Shaping a nanobody against a Sel1 repeat protein

A cysteine set in a loop rich in glycine and alanine marks the site on this target, a Sel1 repeat family protein from Stappiaceae. Helices on either side of the loop present a mixture of nonpolar and charged side chains. All structures and outcomes here are computed by a predictive model, not measured, and real binding may differ.

Target sequence: MTVLQFDGVIHRHVKQNACEVESLLRRGLDAASGKAGACDLIEAHKWFNLAAMRGSTQAVRYRREVSQEMSNTEIAEAQRAARDWLSVH

Starting nanobody: EVQLVESGGGLVQPGGSLTLSCAASGSTSGIILMAWYRQAPGKKRELVAGIFRKGMKLYMDSVKGRFTISRDNAKNSVYLQMNSLRAEDTAVYYCAAHLKDGDVNERYWGQGTLVTVSS

Co-folded model of the target and the binder:
Amino acid sequence: MTVLQFDGVIHRHVKQNACEVESLLRRGLDAASGKAGACDLIEAHKWFNLAAMRGSTQAVRYRREVSQEMSNTEIAEAQRAARDWLSVH
Amino acid sequence: EVQLVESGGGLVQPGGSLTLSCAASGSTSGIILMAWYRQAPGKKRELVAGIFRKGMKLYMDSVKGRFTISRDNAKNSVYLQMNSLRAEDTAVYYCAAHLKDGDVNERYWGQGTLVTVSS
Repeated sequence: MTVLQFDGVIHRHVKQNACEVESLLRRGLDAASGKAGACDLIEAHKWFNLAAMRGSTQAVRYRREVSQEMSNTEIAEAQRAARDWLSVH
Repeated sequence: EVQLVESGGGLVQPGGSLTLSCAASGSTSGIILMAWYRQAPGKKRELVAGIFRKGMKLYMDSVKGRFTISRDNAKNSVYLQMNSLRAEDTAVYYCAAHLKDGDVNERYWGQGTLVTVSS
């Protein structure tokens, strides 16, 4: 566990987290909108879940919305994919 | 099968407004997302705005605050209100519908409607 410190270190950590959240949100939106041809809600949910874990309230709302169009099996698959992603990254 | 028919395109001055309409027909019960894409000459087709069946709306950053997507479920139609139009908004606008029904996972396209923003 990394201990956060004051001053520039804390500011850089917050800025770095915001950039990562934005990237995760964009990946989720690309998946949900079907950038490559078809909507991939499992992939979208995975990315929104990862962004939500980093504190994105917008990702929480997006995750809720896509979940309403997903089966429980699909949601479980998306949750597993998010855990798998974290275990390697 | 789903058919999509766009309308409302045309020539408008910068700063003007247009409303695009897209009517869906056919086997529409599986539509979970309706969206507008646009393609300017020499550029890739890009998402502009979308609306999920339950009402969540998506917008690309450059149109946020200027464009509003809405849906009339009774008419199986989606609308794009475009305000404060800019030359950069000139493109062919395409309606798309994404279907998810059991194992079906397909996207259908309209033929497009041209929007030209010019002085």

Residues are numbered sequentially along each chain, not by an antibody scheme, and every substitution is in the binder. At the start, the binder's CDR1 lies against target S33, L41 and E69. CDR2 meets the target helices at L29, Y62, E65 and E69, while CDR3 follows the target loop from G34 to C39 and reaches E74.

The first design combines L33D, F52Y, M56G and R107S. Following these substitutions, the complex is predicted to bind far less well. In the starting design, binder L33 rests on target S33, M56 on target Y62 and E65, and R107 hydrogen bonds to the target loop. The new side chains probably give up much of this, but no reliable pose emerges to show it. The starting design remains the current lead.

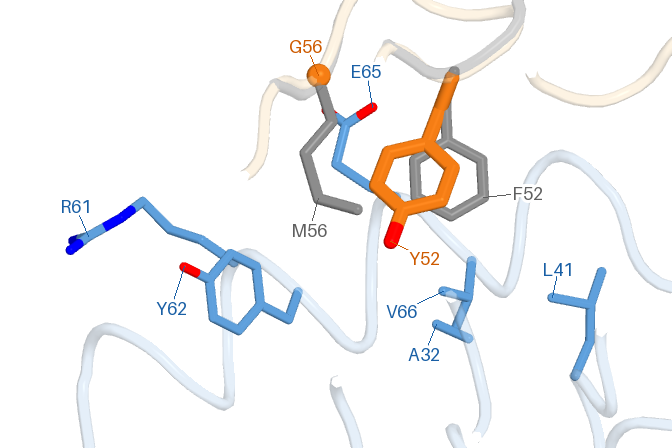
F52Y and M56G are overlaid on the earlier pose near target A32, Y62, E65 and V66, with old side chains gray, new ones orange and target residues blue. Here and below, any dashes link polar atoms that lie close in one sampled model; the text goes by what most predictions agree on, which may be fewer bonds.

For F52L alone, the model predicts greatly improved binding. The phenylalanine in CDR2 only grazes target A32 and V66, whereas leucine settles against target L41 and E69 in a shifted pose. Binder R53 and K54 gain backbone hydrogen bonds to target E69, and binder I32 moves from target E69 to C39. Binder R53 loses its salt bridge, and Y37 its bond to target S33. The smaller, branched side chain appears to fit where a rigid ring cannot. This design becomes the current lead.

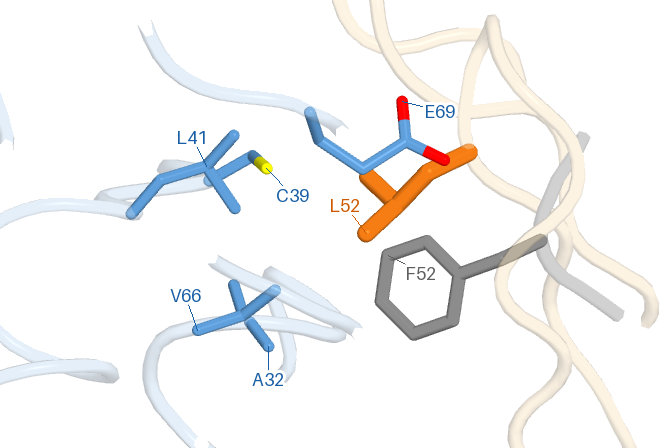
F52L is shown with target A32, C39, L41, V66 and E69.

Computed against the current lead, L52H, R53K, M56F and N105R together are strongly negative for binding. Histidine puts a polar ring where leucine meets target L41. Phenylalanine replaces a flexible methionine lying along the target helix from Y62 to E69, and arginine adds bulk beside target A38. The model cannot place this variant with confidence, so the cause stays open, and the design is dropped.

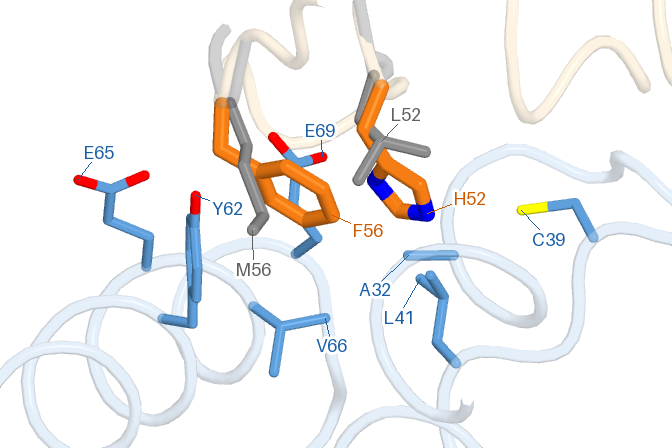
M56F and L52H are overlaid on the earlier pose beside target L41, Y62, E65, V66 and E69.

Following the single substitution L33S, predicted binding falls sharply. In the current lead, this CDR1 leucine covers target S33 and C39. The variant has no dependable pose, but serine is short and polar, and the likely explanation is lost nonpolar packing against the loop. Leucine stays.

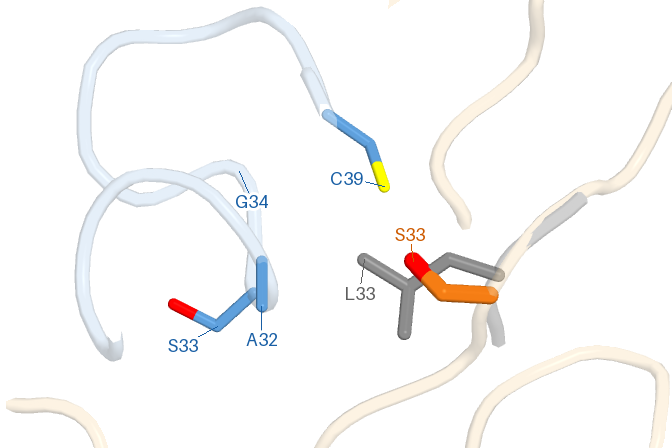
L33S is shown with target A32, S33, G34 and C39.

The model's output for I32Y, L33H, H98L and N105I is much weaker binding. Locally, little seems amiss: binder Y32 still touches target C39, H33 keeps the leucine's partners and adds a hydrogen bond to the target S33 backbone, and L98 and I105 lie on target A38. Farther away, however, binder L52 leaves target L41, and R53 loses its backbone bond to target E69. Changes in CDR1 and CDR3 may thus unseat CDR2. None is kept.

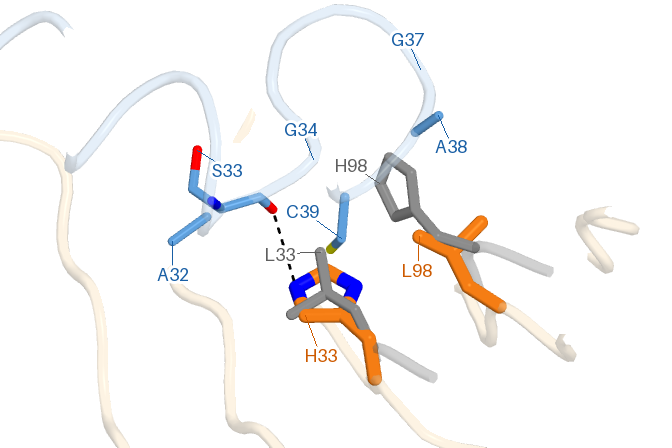
L33H and H98L are shown with target S33, G34, A38 and C39.

Set against the current lead, L52N, K54N, N105I and R107Q give a much poorer computed result. Polar amides replace the leucine on target L41, the lysine lying against target E69 and the arginine bonded to the target G34 backbone. Lost packing and shorter reach are plausible causes, though there is no trustworthy pose to check. The current lead stands.

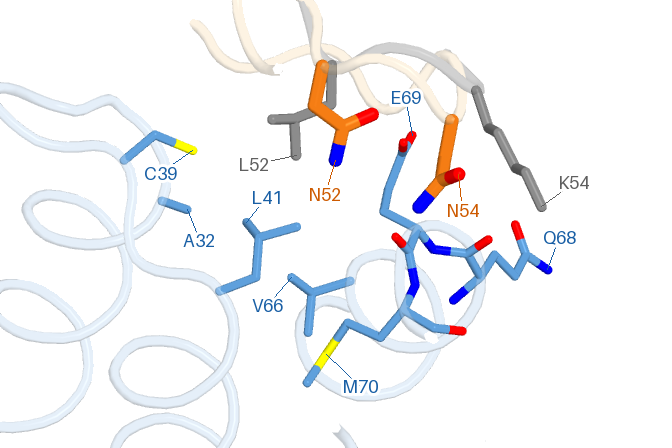
L52N and K54N are overlaid on the earlier pose near target L41, Q68, E69 and M70.

After K54S, the modelled complex shows severely impaired binding. Lysine lies against target E69 and makes a backbone hydrogen bond with it, while serine bonds to target E65 instead. Some contacts of the starting design return, including the salt bridge from binder R53 to target E69, but binder L52 loses target L41 and E69, and L33 loses target C39. The new polar contacts apparently cannot repay the lost packing, and lysine is retained.

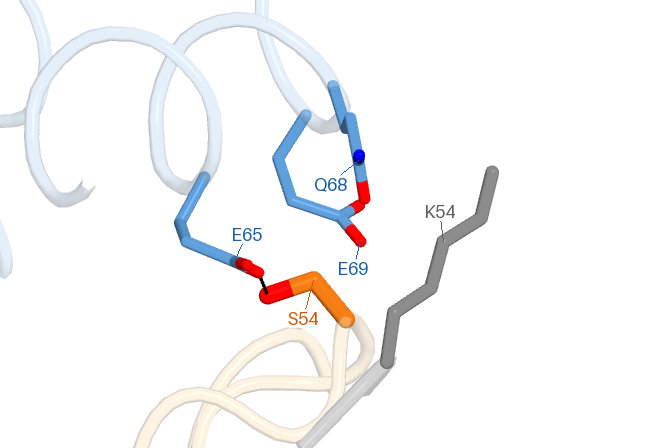
K54S is shown with target E65, Q68 and E69, with the old binder overlaid on the new pose.

For L52Q, M56H, H98V and R107S, the model returns a large loss of binding. The CDR2 side chains facing target L41, Y62 and V66 become more polar, and the CDR3 side chains at target G34 become shorter. Both sides of the interface may suffer, but the binder's position is too uncertain to tell. The design is set aside.

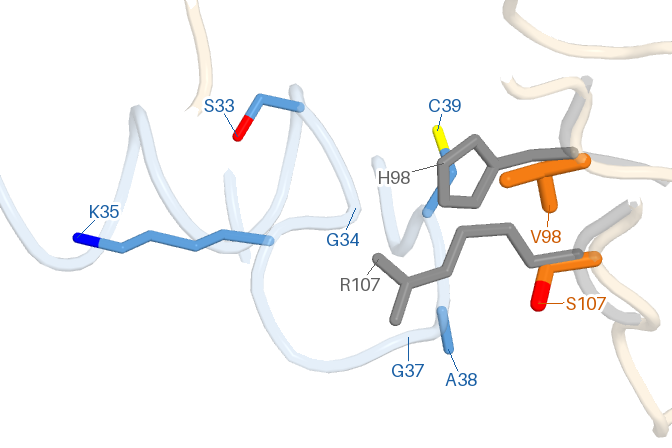
R107S and H98V are overlaid on the earlier pose near target G34, G37, A38 and C39.

Compared with the current lead, I32F, L33R, L52G and R107G are computed to be strongly unfavorable. Glycine removes the side chains that meet target L41 and G34, and arginine brings a charge to the leucine's place on target S33 and C39. Any of these could be costly, and no credible pose separates them. The current lead is unchanged.

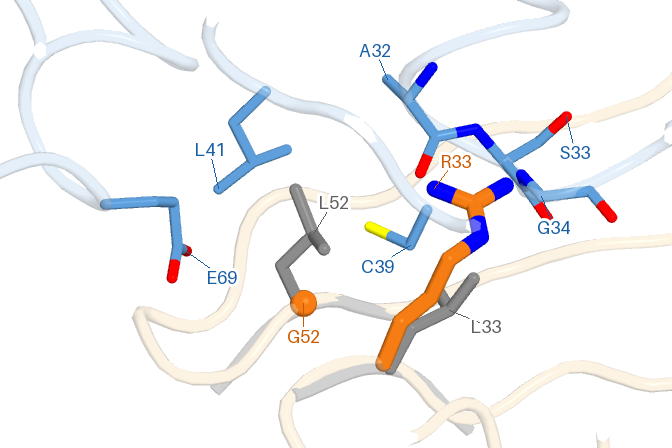
L33R and L52G are overlaid on the earlier pose beside target S33, C39, L41 and E69.

Following S29F, L58I and K100R, the complex shows improved predicted binding. Binder I58 keeps the leucine's contacts with target A32 and S33 and adds target L29. Binder K100 has no stable partner in the current lead, but arginine, with its broad charged tip, forms a salt bridge with target E74 and a hydrogen bond to the target E69 backbone. Binder position 29 makes no lasting contact before or after. Elsewhere, binder I32 gains target L41 and E69, and Y37 bonds to target G34, while binder G55 and M56 lose backbone bonds to target E69. The contacts point to positions 58 and 100 without isolating either. All three substitutions enter the current lead.

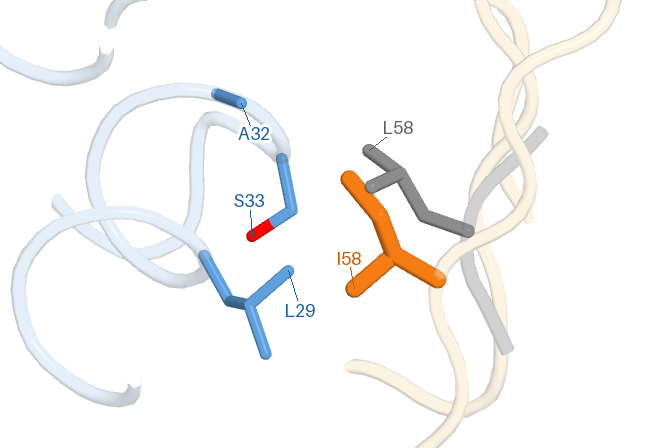
L58I is shown with target L29, A32 and S33.

The prediction for I58Y, H98W and R107T is greatly impaired binding. Tyrosine keeps target L29 but loses A32 and S33, tryptophan keeps target C39 but loses G34 and A38, and threonine gives up the arginine's hold on target G34 and G37. Binder L52 also comes away from target L41 and E69, suggesting that the larger rings or the lost loop contacts disturb the whole fit. The design is discarded.

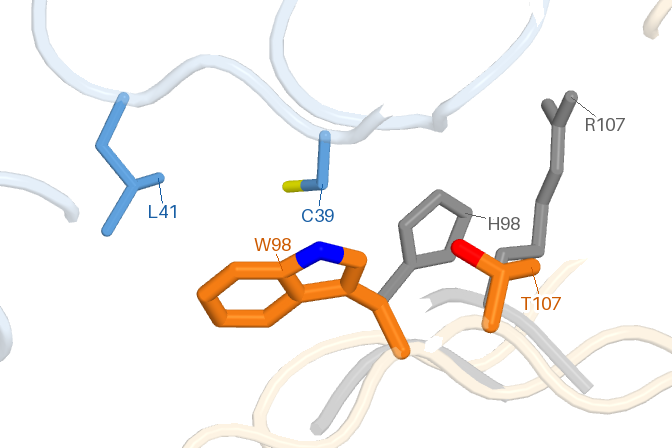
H98W and R107T are shown with target C39 and L41, with the old binder overlaid on the new pose.

Computed against the current lead, E106L is essentially flat for binding. Neither glutamate nor leucine at this CDR3 position engages the target consistently. The neighboring binder N105 loses a hydrogen bond to the target C39 backbone, seemingly at little cost. The substitution is not carried forward.

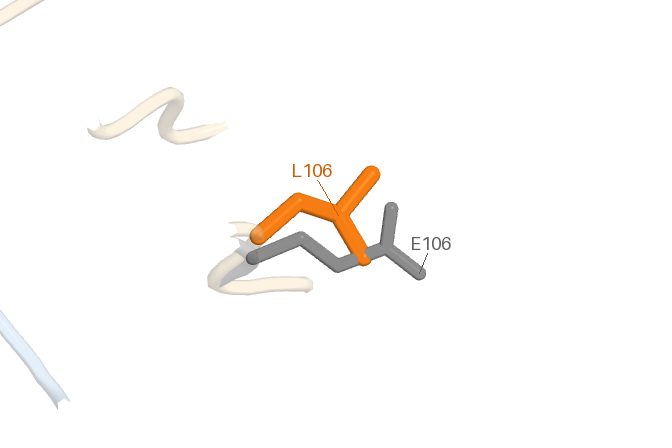
E106L is shown with no target residue near enough to draw.

With L33M, L52H and M56F, the complex is expected to bind far more weakly. All three alter packing residues: binder L33 on target S33 and C39, L52 on target L41 and E69, and M56 on target F48, Y62, E65 and V66. No reliable pose is found. L52H and M56F have now fared poorly together twice, which does not reveal whether either is responsible. The current lead is kept.

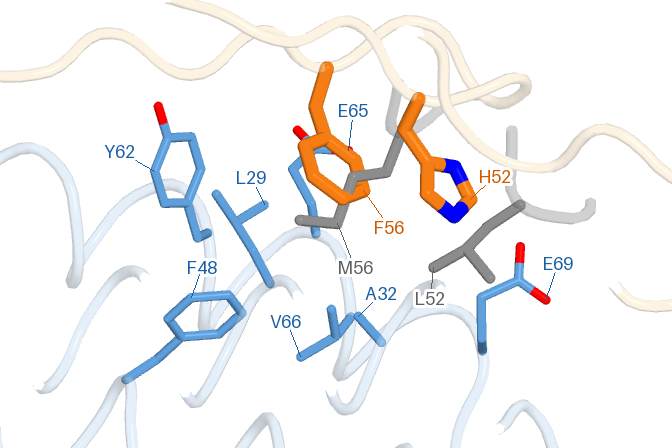
M56F and L52H are shown with target F48, Y62, E65, V66 and E69.

For L52N, H98F and R100P, the model predicts a steep drop in binding. Asparagine makes the contact with target L41 polar, phenylalanine enlarges the ring against the target loop, and proline cannot form the arginine's salt bridge to target E74. These are chemical inferences, since the variant has no well-defined placement. It is not retained.

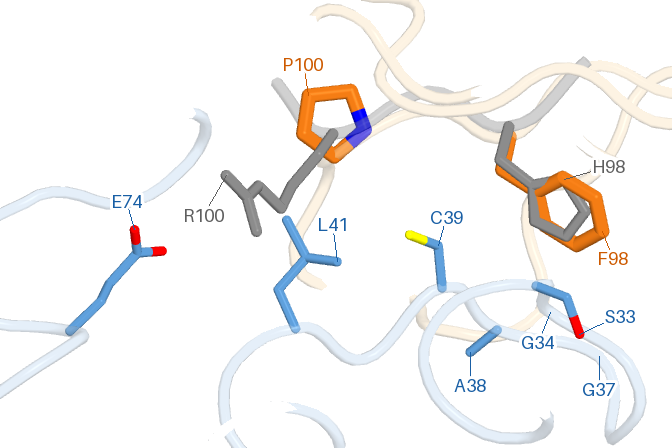
H98F and R100P are overlaid on the earlier pose near target G34, A38, C39 and E74.

Relative to the current lead, L52S, R53H, M56K and R107H are computed to be heavily detrimental. Serine shortens the side chain at target L41, and lysine brings a charge toward target F48, Y62 and V66. The histidines replace arginines that bond to target E69 and G34. Without a dependable pose the damage cannot be apportioned, and the current lead stays.

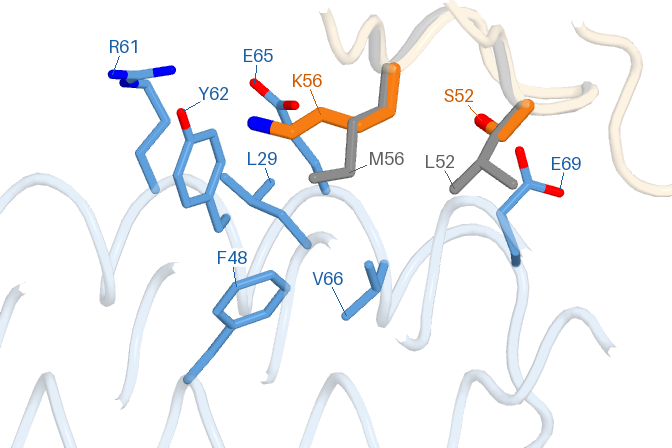
M56K and L52S are overlaid on the earlier pose beside target F48, Y62, E65, V66 and E69.

Following I32R, M56F, K57A and D103G, the modelled complex shows improved binding. Binder R32 keeps the isoleucine's contact with target L41, gives up target C39, and adds a salt bridge to target E74 and a hydrogen bond to the E69 backbone. Arginine suits such a spot because its stem can pack while its tip meets an acid. Binder F56 lies on target Y62, E65 and V66 but no longer reaches F48, and positions 57 and 103 have no steady partners. Framework residues L47 and M60 gain contact with target K35, while CDR3 loses some hydrogen bonds to the target loop. No single substitution can take the credit, but F56 is evidently acceptable here, which casts suspicion on L52H in the earlier pairings. All four pass into the current lead.

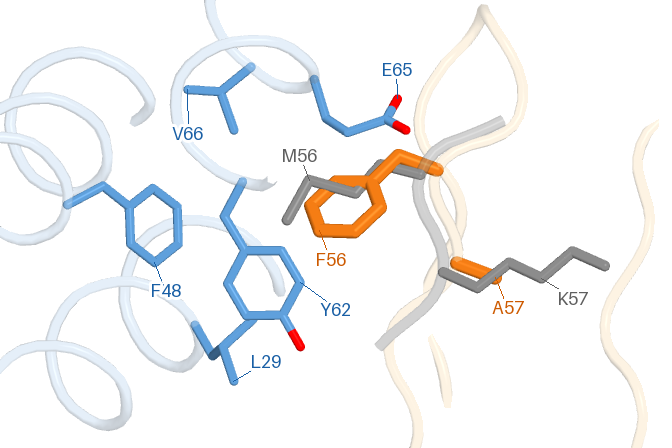
M56F and K57A are shown with target L29, F48, Y62, E65 and V66.

The model's output for K54T, F56I and N105L is much weaker binding. In the current lead, binder K54 bonds to the target Q68 backbone and engages E69, F56 covers the adjoining helix, and N105 only brushes the target loop. The variant cannot be placed reliably. The result echoes K54S and suggests that the long lysine matters, though isoleucine may also fit the helix poorly. The design is dropped.

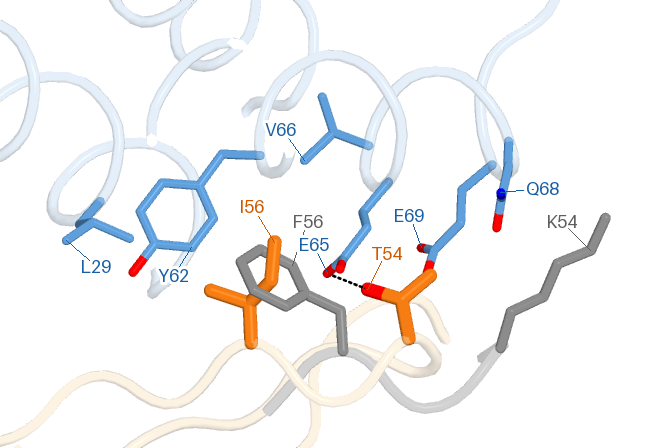
F56I and K54T are shown with target Y62, E65, V66, Q68 and E69.

The best design overall carries S29F, I32R, F52L, M56F, K57A, L58I, K100R and D103G. It is predicted to bind far better than the starting nanobody, and its interface is modelled with confidence.

Final sequence: EVQLVESGGGLVQPGGSLTLSCAASGSTFGIRLMAWYRQAPGKKRELVAGILRKGFAIYMDSVKGRFTISRDNAKNSVYLQMNSLRAEDTAVYYCAAHLRDGGVNERYWGQGTLVTVSS

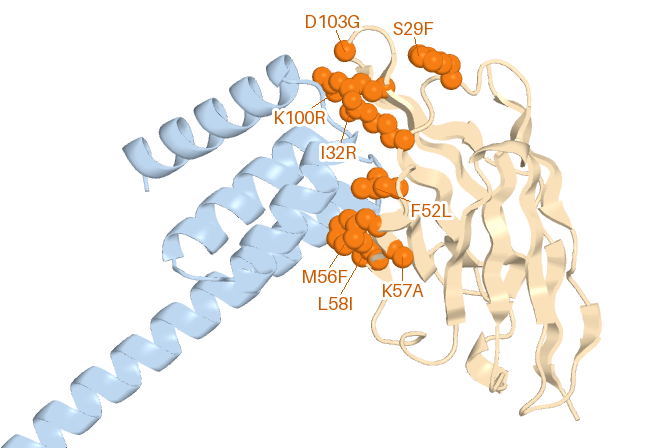
The final complex is shown with the target pale blue, the binder pale orange and side chains that differ from the start as orange spheres.

The predictions favor a binder built around leucine at 52 against target L41 and E69, leucine at 33 against target S33 and C39, and lysine at 54 beside target Q68 and E69. Single substitutions support each of these choices. Combined substitutions give less direct support for methionine or phenylalanine at 56 on target Y62 and V66, isoleucine at 58 on target L29, A32 and S33, and arginines at 32 and 100 reaching target E74. Binder R53 pairs with target E69, while binder Y37, H98 and R107 supply hydrogen bonds to the backbone of the target loop.

The predictions disfavor phenylalanine at binder position 52 and serine at 33 or 54. Designs with polar or very small residues at 52, or with replacements for H98 or R107, also fare poorly, although always alongside other changes. Above all, they favor keeping binder L52 seated on target L41: wherever a modelled pose loses that packing, hydrogen bonds or other contacts gained elsewhere do not restore predicted binding.